# Nanobody side chains at the interface with a Streptomyces SMP-30/Gluconolaconase/LRE-like region

A lone tryptophan sits in a strand near the C-terminus of the target, an SMP-30/Gluconolaconase/LRE-like region from Streptomyces that may be one domain of a larger protein.

Target sequence: MDERVYCGDEGHLVRPTPGRVYVRLAGGPLDGQLLDITNLPDQERTDGVLLATDRGLFGVGGRALYSPSGTDPDNTFLWDGDTP

Starting nanobody (VHH) sequence: EVQLVESGGGLVQPGGSLTLSCAASGFTVSDYHMAWYRQAPGKKRELVAGILKMGITVYMDSVKGRFTISRDNAKNSVYLQMNSLRAEDTAVYYCARLVRLGDEDDEGTHWGQGTLVTVSS

The two are predicted to dock like this:
């Protein structure tokens, strides 16, 4: 099955690039997409990220929070809500 | 036990300022997403401002530039500085400890009692 990689508002259907590090976004408006974290600063890898998307609870201009999974943090970021 | 106690509400003229305080006990405020919500009569409770565990702050558009959320970890408290107040800011303001941002209806959400802010001439 092809994978969607997050690239702003919509993911693109691509194969993961060799040598890059991905996590899966679980839950919320970006459920099932991969996020490239190769160049993600260590603080965001630990604390999570706010990702722009118009498909969350706050619509256009909103953001979705994804934080490392407590059980599988190297592979999964879980949806932790939306912000305006 | 988790407790959130708001204070600082009152009557203020348009253009005025107020500082709301939320004293927390039973948990550490920096370990949770914290937020201020408000509810005007006949309206749904709405997010005003949030401060994430990691310290990032978020605001609804209508209050950006006028309101500032902050926390003081030494006092285990969250604050809302409200400047340039308008009549439409009149509401009961609630401090909340959230399980998930934007999902205030989650059963794990803890609410304060609310503090009334009235903006009127």
């Amino acid at each position: 099955m092809d994978e969607r990689v997050y690239c702003g508002d919509e993911g693109h259907l691509v194969r993961p690039t060799p040598g890059r590090v991905y996590v899966r976004l679980a839950g919320g408006p970006l459920d099932g997409q991969l996020l490239d974290i190769t160049n993600l600063p260590d603080q965001e890898r630990t604390d999570g990220v706010l990702l722009a998307t118009d498909r969350g609870l706050f619509g256009v201009g909103g953001r979705a929070l994804y934080s490392p999974s407590g059980t599988d943090p190297d592979n999964t970021f879980l949806w932790d809500g939306d912000t305006p | 036990e988790v407790q959130l106690v708001e204070s600082g509400g009152g009557l203020v003229q348009p253009g005025g300022s107020l500082t709301l305080s939320c004293a927390a006990s039973g948990f550490t405020v920096s370990d949770y997403h914290m937020a201020w919500y408000r509810q005007a009569p006949g309206k749904k409770r709405e997010l005003v401002a949030g401060i994430l565990k990691m310290g990032i702050t978020v605001y609804m558009d209508s209050v950006k530039g006028r309101f500032t959320i902050s926390r003081d970890n030494a006092k285990n408290s969250v604050y809302l500085q409200m400047n340039s107040l308008r009549a439409e800011d009149t509401a009961v303001y609630y401090c909340a400890r959230l399980v998930r941002l934007g999902d205030e209806d989650d059963e794990g959400t803890h609410w304060g009692q609310g503090t009334l802010v009235t903006v009127s001439s």

Numbering runs sequentially along each chain and follows no antibody scheme. All structures and outcomes are computed predictions, and none has been confirmed by experiment.

## CDR3 and CDR2 along the C-terminal strand

The first candidate carries D103Y, at a CDR3 aspartate that makes no stable contact with the target. With this change, the binder is predicted to hold the target far more firmly. Tyr103 lies against target Leu57, Trp79, Gly81 and Asp82 and hydrogen-bonds to Asp82. The ring probably helps by covering nonpolar surface while removing a negative charge near an acidic strand. D103Y is carried forward.

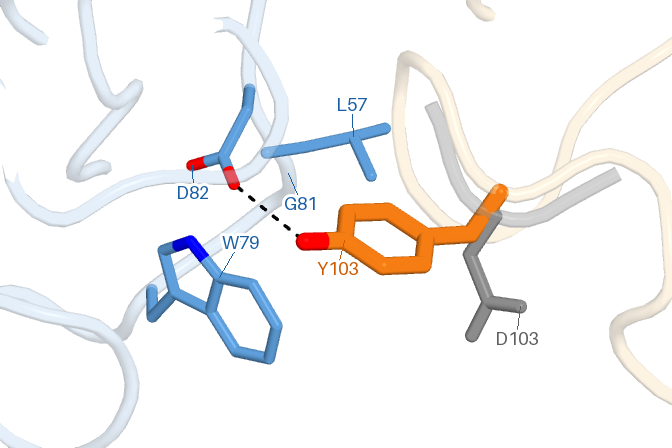
D103Y, with the old side chain in gray, the new one in orange, and target Leu57, Trp79, Gly81 and Asp82 in blue. Only one of the repeated predictions is pictured each time, with dashes for its possible hydrogen bonds; the description keeps to bonds found in a majority of the models.

V58D replaces a CDR2 valine that rests on target Thr83. After this change, the binder is expected to hold on far more loosely than the best design so far. The complex cannot be modelled with confidence, so the new contacts are unknown. One plausible cost is the burial of a carboxylate where a small nonpolar group fits.

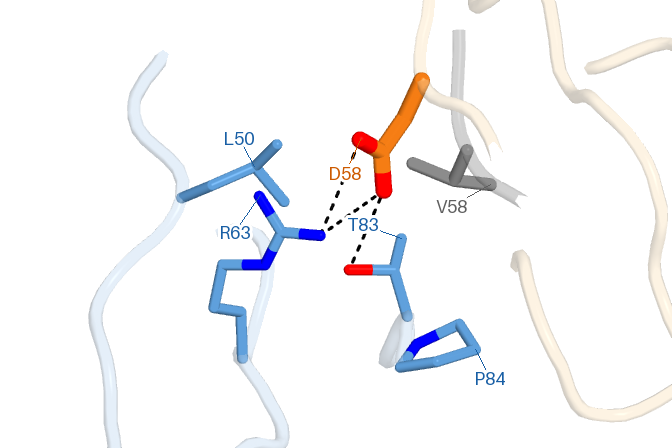
V58D, with target Leu50, Arg63, Thr83 and Pro84.

V99H and Y103K come together in CDR3, where Val99 only grazes target Asp80 and Tyr103 reaches from Leu57 to Asp82. For this variant, predicted affinity falls relative to the best design so far. His99 remains marginal, while Lys103 keeps target Leu57 and Trp79 but loses Gly81 and Asp82, hydrogen bond included. That loss is the likelier cause, although the changes are not separated.

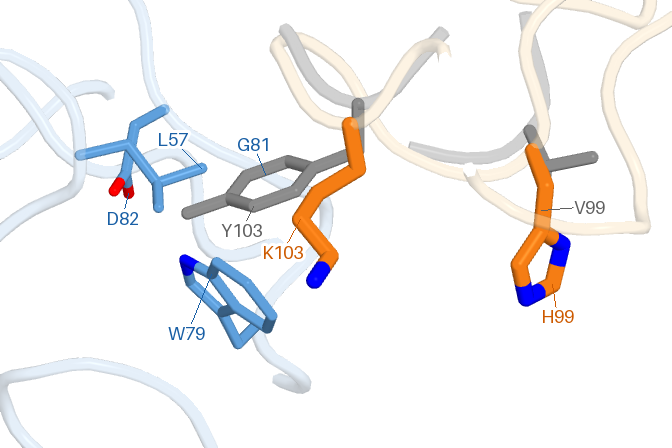
Y103K and V99H, with target Leu57, Trp79, Gly81 and Asp82.

## The backbone pairing and its neighbours

The next candidate combines H33N, M54T and L101H. In the binder, His33 of CDR1 hydrogen-bonds to target Asp80, and Met54 of CDR2 touches Asp47. Leu101 of CDR3 pairs its backbone with those of target Asp80 and Asp82 and lies along Gly81 to Thr83. With these changes, the modelled hold is much weaker. No reliable arrangement emerges, and with every CDR altered, no single change can be blamed.

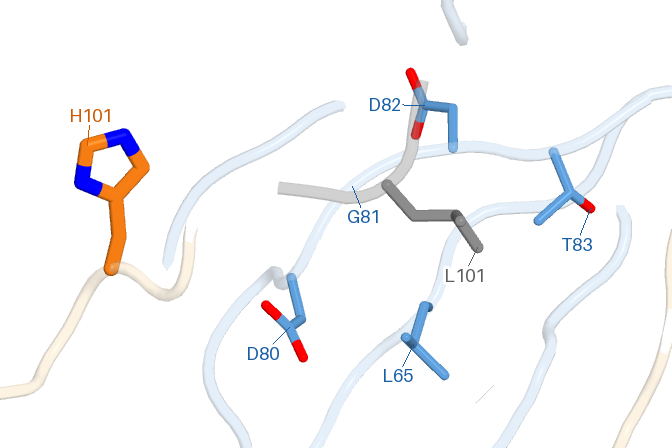
L101H laid onto the earlier design's pose, with target Leu65 and Asp80 to Thr83.

L101R and G102F alter the same leucine and the adjacent glycine, which just brushes target Leu57 and Asp82. After both changes, the binder is predicted to grip far more loosely than the best design so far. Its placement is uncertain. A charge at binder position 101 or bulk at 102 might disturb the backbone pairing, even though the target strand is acidic.

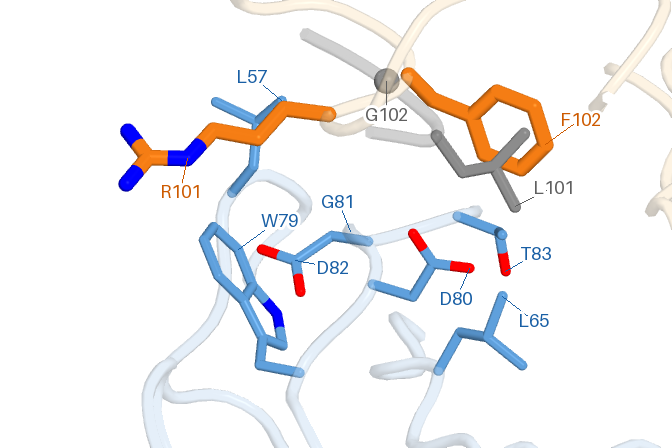
L101R and G102F, with target Leu57, Leu65 and Trp79 to Thr83.

H33Y, M54H and L101V replace the binder residues that meet target Asp80, Asp47 and the Asp80 to Thr83 stretch, respectively. For this variant, computed affinity falls steeply. Again there is no dependable model of the complex. Valine generally suits strands, but that tendency is evidently insufficient in this combination.

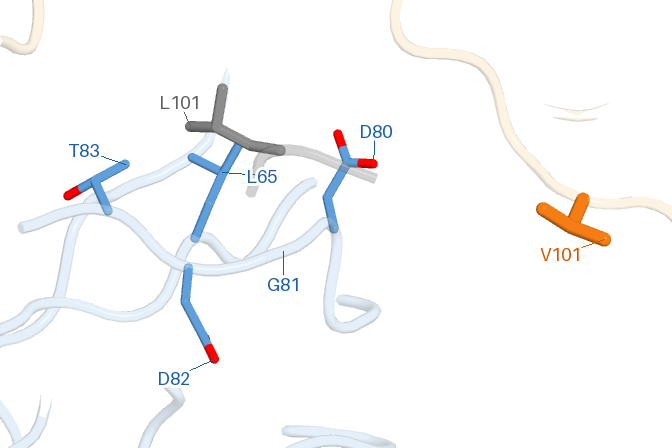
L101V laid onto the earlier design's pose, with target Leu65 and Asp80 to Thr83.

L101F and G102N change the strand-paired leucine and its lightly engaged glycine neighbour. With this pair, the binder is predicted to hold the target more firmly. Phe101 keeps the backbone hydrogen bonds to target Asp80 and Asp82 and rests on Thr83. Binder Asn102 reaches target Phe58, and binder Val58 gains Pro84. The ring may suit the surface at Thr83, but this candidate alone cannot apportion the gain. Both changes are carried forward.

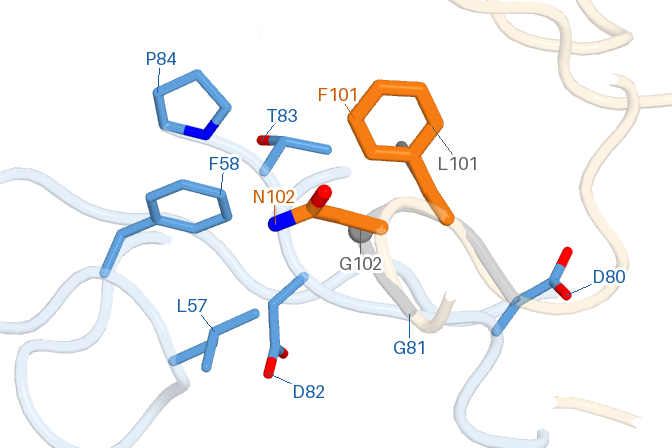
L101F and G102N, with target Leu57, Phe58 and Asp80 to Pro84.

## CDR3 beside target Trp79 and Asp80

V99K and R100L replace a valine at the fringe of target Asp80 and an arginine lying against Trp79 and Asp80. After these changes, the binder is expected to hold on more loosely than the best design so far. Lys99 stays at the fringe and Leu100 meets the same residues as the arginine, so the contacts do not explain the decline.

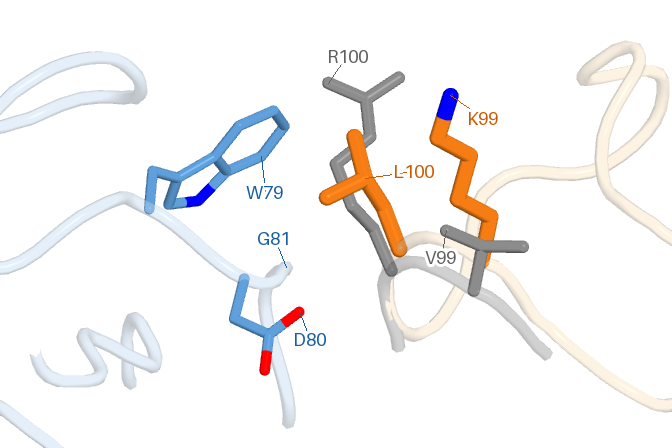
R100L and V99K, with target Trp79, Asp80 and Gly81.

R100H, N102D and Y103H change the arginine on target Trp79 and Asp80, the asparagine on Phe58, and the tyrosine on Trp79, Gly81 and Asp82. Predicted affinity for the target falls sharply. His100 keeps its partners and Asp102 adds target Leu57. His103 retains Trp79 and the hydrogen bond but no longer packs against Gly81 or Asp82. A smaller ring and a more negative loop beside the target's aspartates could both contribute.

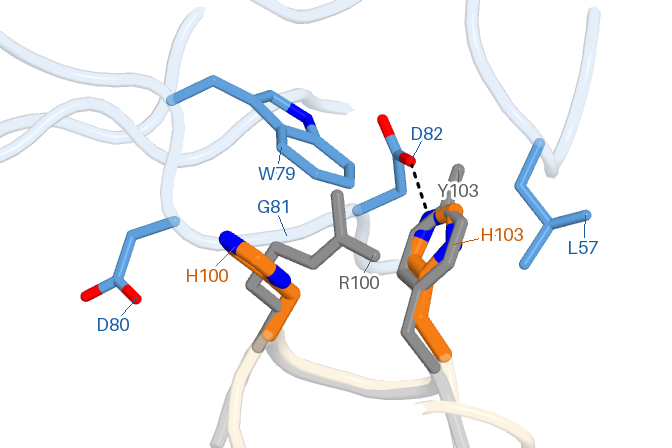
Y103H and R100H, with target Leu57 and Trp79 to Asp82.

R100L alone removes the arginine from target Trp79 and Asp80. With this change, the modelled binder holds the target less firmly. Leu100 keeps those contacts and adds Gly81, so a wider footprint need not be a better one. Losing positive charge near Asp80 may matter, although the earlier pairing with Lys99 also falls short.

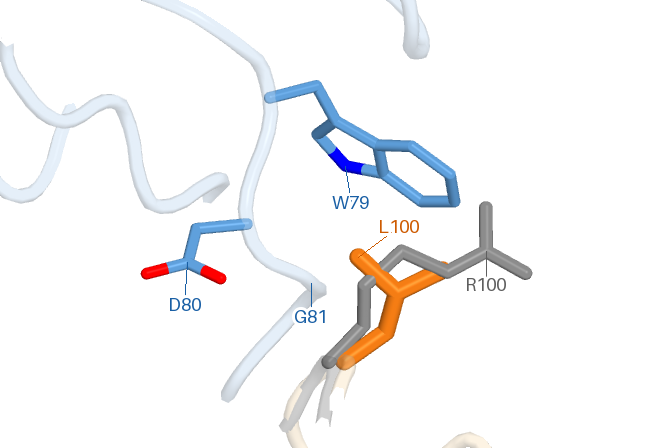
R100L, with target Trp79, Asp80 and Gly81.

## The CDR2 flank and the CDR3 loop

I56E and Y59N in CDR2 accompany V99W in CDR3. Binder Ile56 sits on target Leu50, while Tyr59 and Val99 only skim Pro84 and Asp80, respectively. After these changes, the predicted hold is far looser than that of the best design so far. Glu56 stays on Leu50 and forms a salt bridge with target Arg63, the other new residues remain peripheral, and binder Met60 loses Pro84. The salt bridge apparently cannot offset the costs of this combination, which may include partly burying the glutamate.

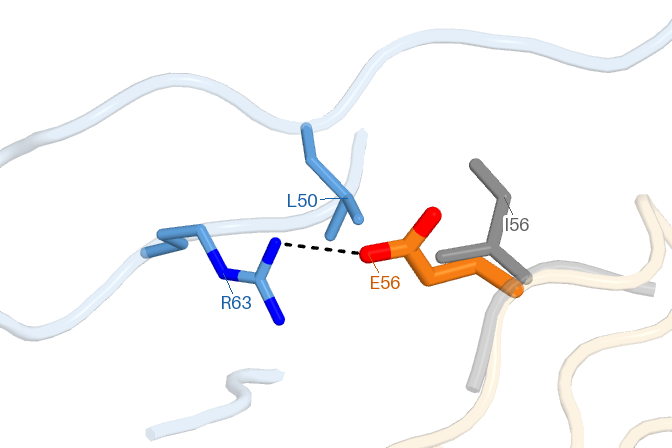
I56E, with target Leu50 and Arg63.

T57P, R100L and E104P put prolines at binder positions with no lasting target contact and replace the arginine on target Trp79 and Asp80. For this variant, computed affinity stays about level, and the changes are not kept. Leu100 takes over the arginine's contacts, and neither proline engages the target. Because R100L alone is unfavorable, one or both prolines may compensate, perhaps by stiffening a loop.

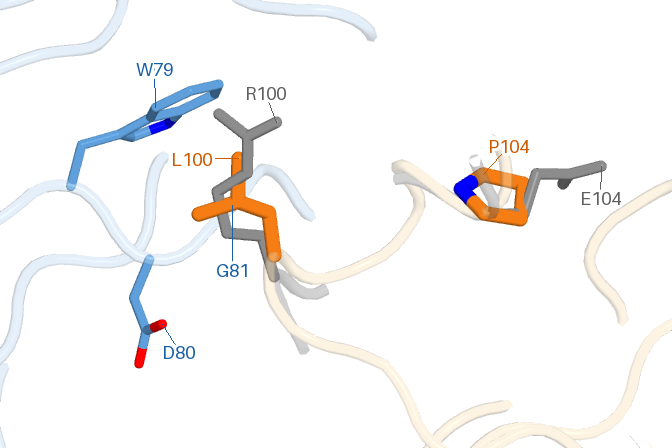
R100L and E104P, with target Trp79, Asp80 and Gly81.

V99K, R100L and N102G replace the valine near target Asp80, the arginine on Trp79 and Asp80, and the asparagine on Phe58. With these changes, the binder is predicted to hold the target more firmly. Lys99 remains marginal, Leu100 covers target Trp79 to Gly81, and Gly102 lightly touches Leu57 and Asp82. Binder Tyr103 again reaches Leu57.

Only the glycine distinguishes this candidate from the unfavorable V99K and R100L pair, so it makes the difference in this setting, possibly by letting the loop settle against the strand. That also hints that Phe101 underlies the earlier gain made with Asn102. All three changes are carried forward.

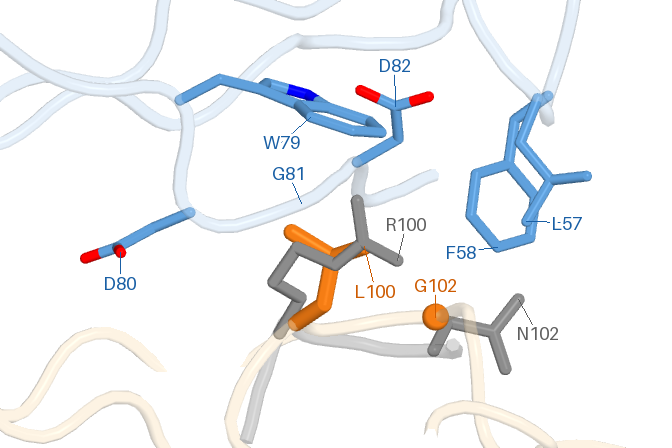
R100L and N102G, with target Leu57, Phe58 and Trp79 to Asp82.

Y59F and Y103W change a binder tyrosine at the edge of target Pro84 and the one that hydrogen-bonds to Asp82 beside Leu57 and Trp79. After this pair, the binder is expected to hold on much more loosely than the best design so far. No trustworthy placement is found. Tryptophan may be too large for the site and lacks the tyrosine hydroxyl, but a contribution from Y59F cannot be excluded.

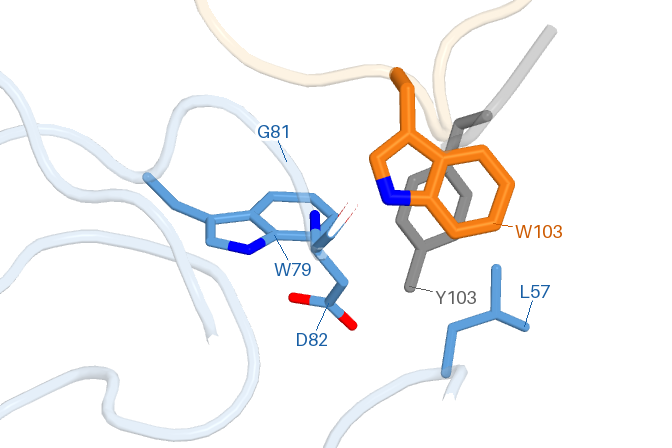
Y103W, with target Leu57, Trp79, Gly81 and Asp82.

V58Y enlarges the CDR2 valine that rests on target Thr83 and Pro84. For this variant, predicted affinity falls greatly. Tyr58 keeps those partners, but binder Leu100 loses target Trp79, Asp80 and Gly81, while binder Phe101 now lies against Trp79 and Asp80. The larger ring seems to displace CDR3 along the strand. Together with V58D, this suggests that the position suits a small nonpolar side chain.

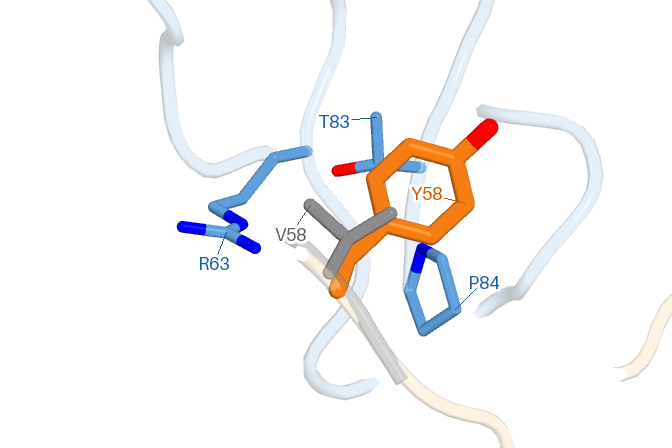
V58Y, with target Arg63, Thr83 and Pro84.

## The rim and the centre of the interface

K99G removes a CDR3 side chain that scarcely reaches target Asp80. With this change, the binder is predicted to hold the target far less firmly. The complex is too uncertain for contacts to offer an explanation. Glycine may make the base of the loop too flexible, and it also removes a positive charge near the acidic strand.

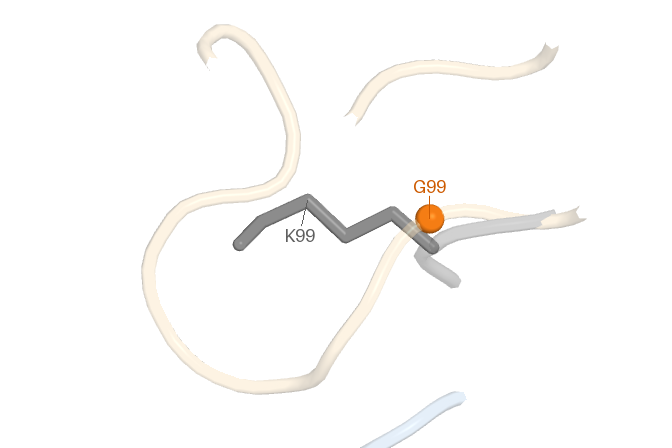
K99G laid onto the earlier design's pose, with no target residue close enough to be drawn.

D31E lengthens a CDR1 aspartate that has no persistent target contact. After this change, the modelled binder holds on about as tightly as the best design so far, which is retained. Glu31 also stays clear of the target, consistent with a conservative change outside the interface.

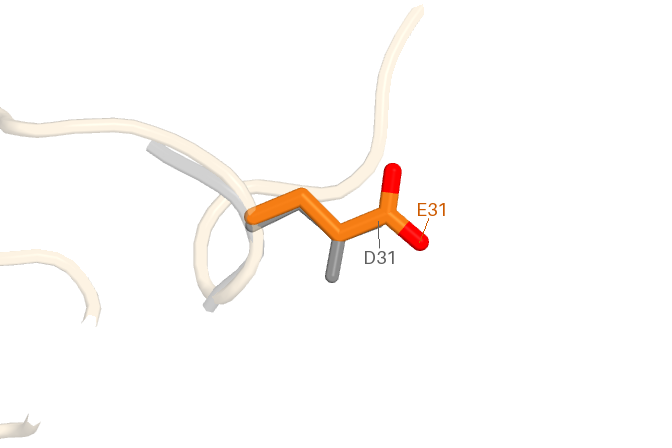
D31E, with no target residue near enough to be shown.

L100F and F101Y alter the leucine over target Trp79 to Gly81 and the strand-paired phenylalanine on Thr83. For this variant, predicted affinity drops steeply. Phe100 loses Gly81, whereas Tyr101 keeps Thr83 and the backbone hydrogen bonds. So small a shift in contacts hardly explains the result, though crowding or a poorly accommodated hydroxyl is possible.

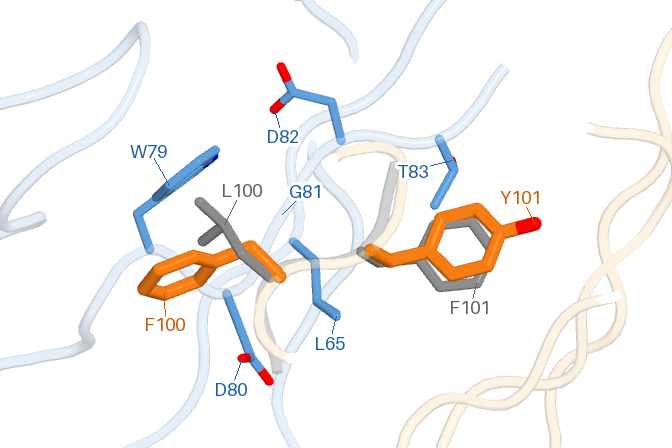
F101Y and L100F, with target Leu65 and Trp79 to Thr83.

## The whole interface

The best design overall carries V99K, R100L, L101F and D103Y, with Gly102 restored, and is predicted to bind far more strongly than the starting nanobody. Its interface is modelled with confidence.

Final sequence: EVQLVESGGGLVQPGGSLTLSCAASGFTVSDYHMAWYRQAPGKKRELVAGILKMGITVYMDSVKGRFTISRDNAKNSVYLQMNSLRAEDTAVYYCARLKLFGYEDDEGTHWGQGTLVTVSS

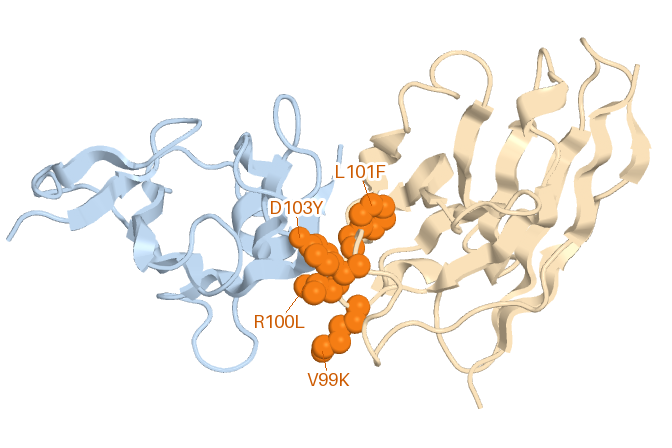
The final complex, with the target in pale blue, the binder in pale orange, and side chains that differ from the start as orange spheres.

The predictions favor a binder whose CDR3 pairs its backbone with target Asp80 and Asp82 through position 101, where phenylalanine rests on Thr83. The clearest single gain is tyrosine at binder position 103, which covers target Leu57 and Trp79 and hydrogen-bonds to Asp82. Leucine at 100 serves in company with Lys99 and Gly102, whereas arginine is preferred when 102 is asparagine.

Around this core, the favored binder keeps a compact valine at 58 against target Thr83 and Pro84. Its Leu52 and Ile56 meet target Leu50, its framework Leu47 and Met60 meet Phe58, and its Lys53 forms a salt bridge with Asp80. The predictions disfavor aspartate or tyrosine at binder position 58 and glycine at 99. Less certainly, because the changes come in groups, they also disfavor replacing Tyr103, placing polar or charged side chains at 101, and adding acidic residues at 56 or 102.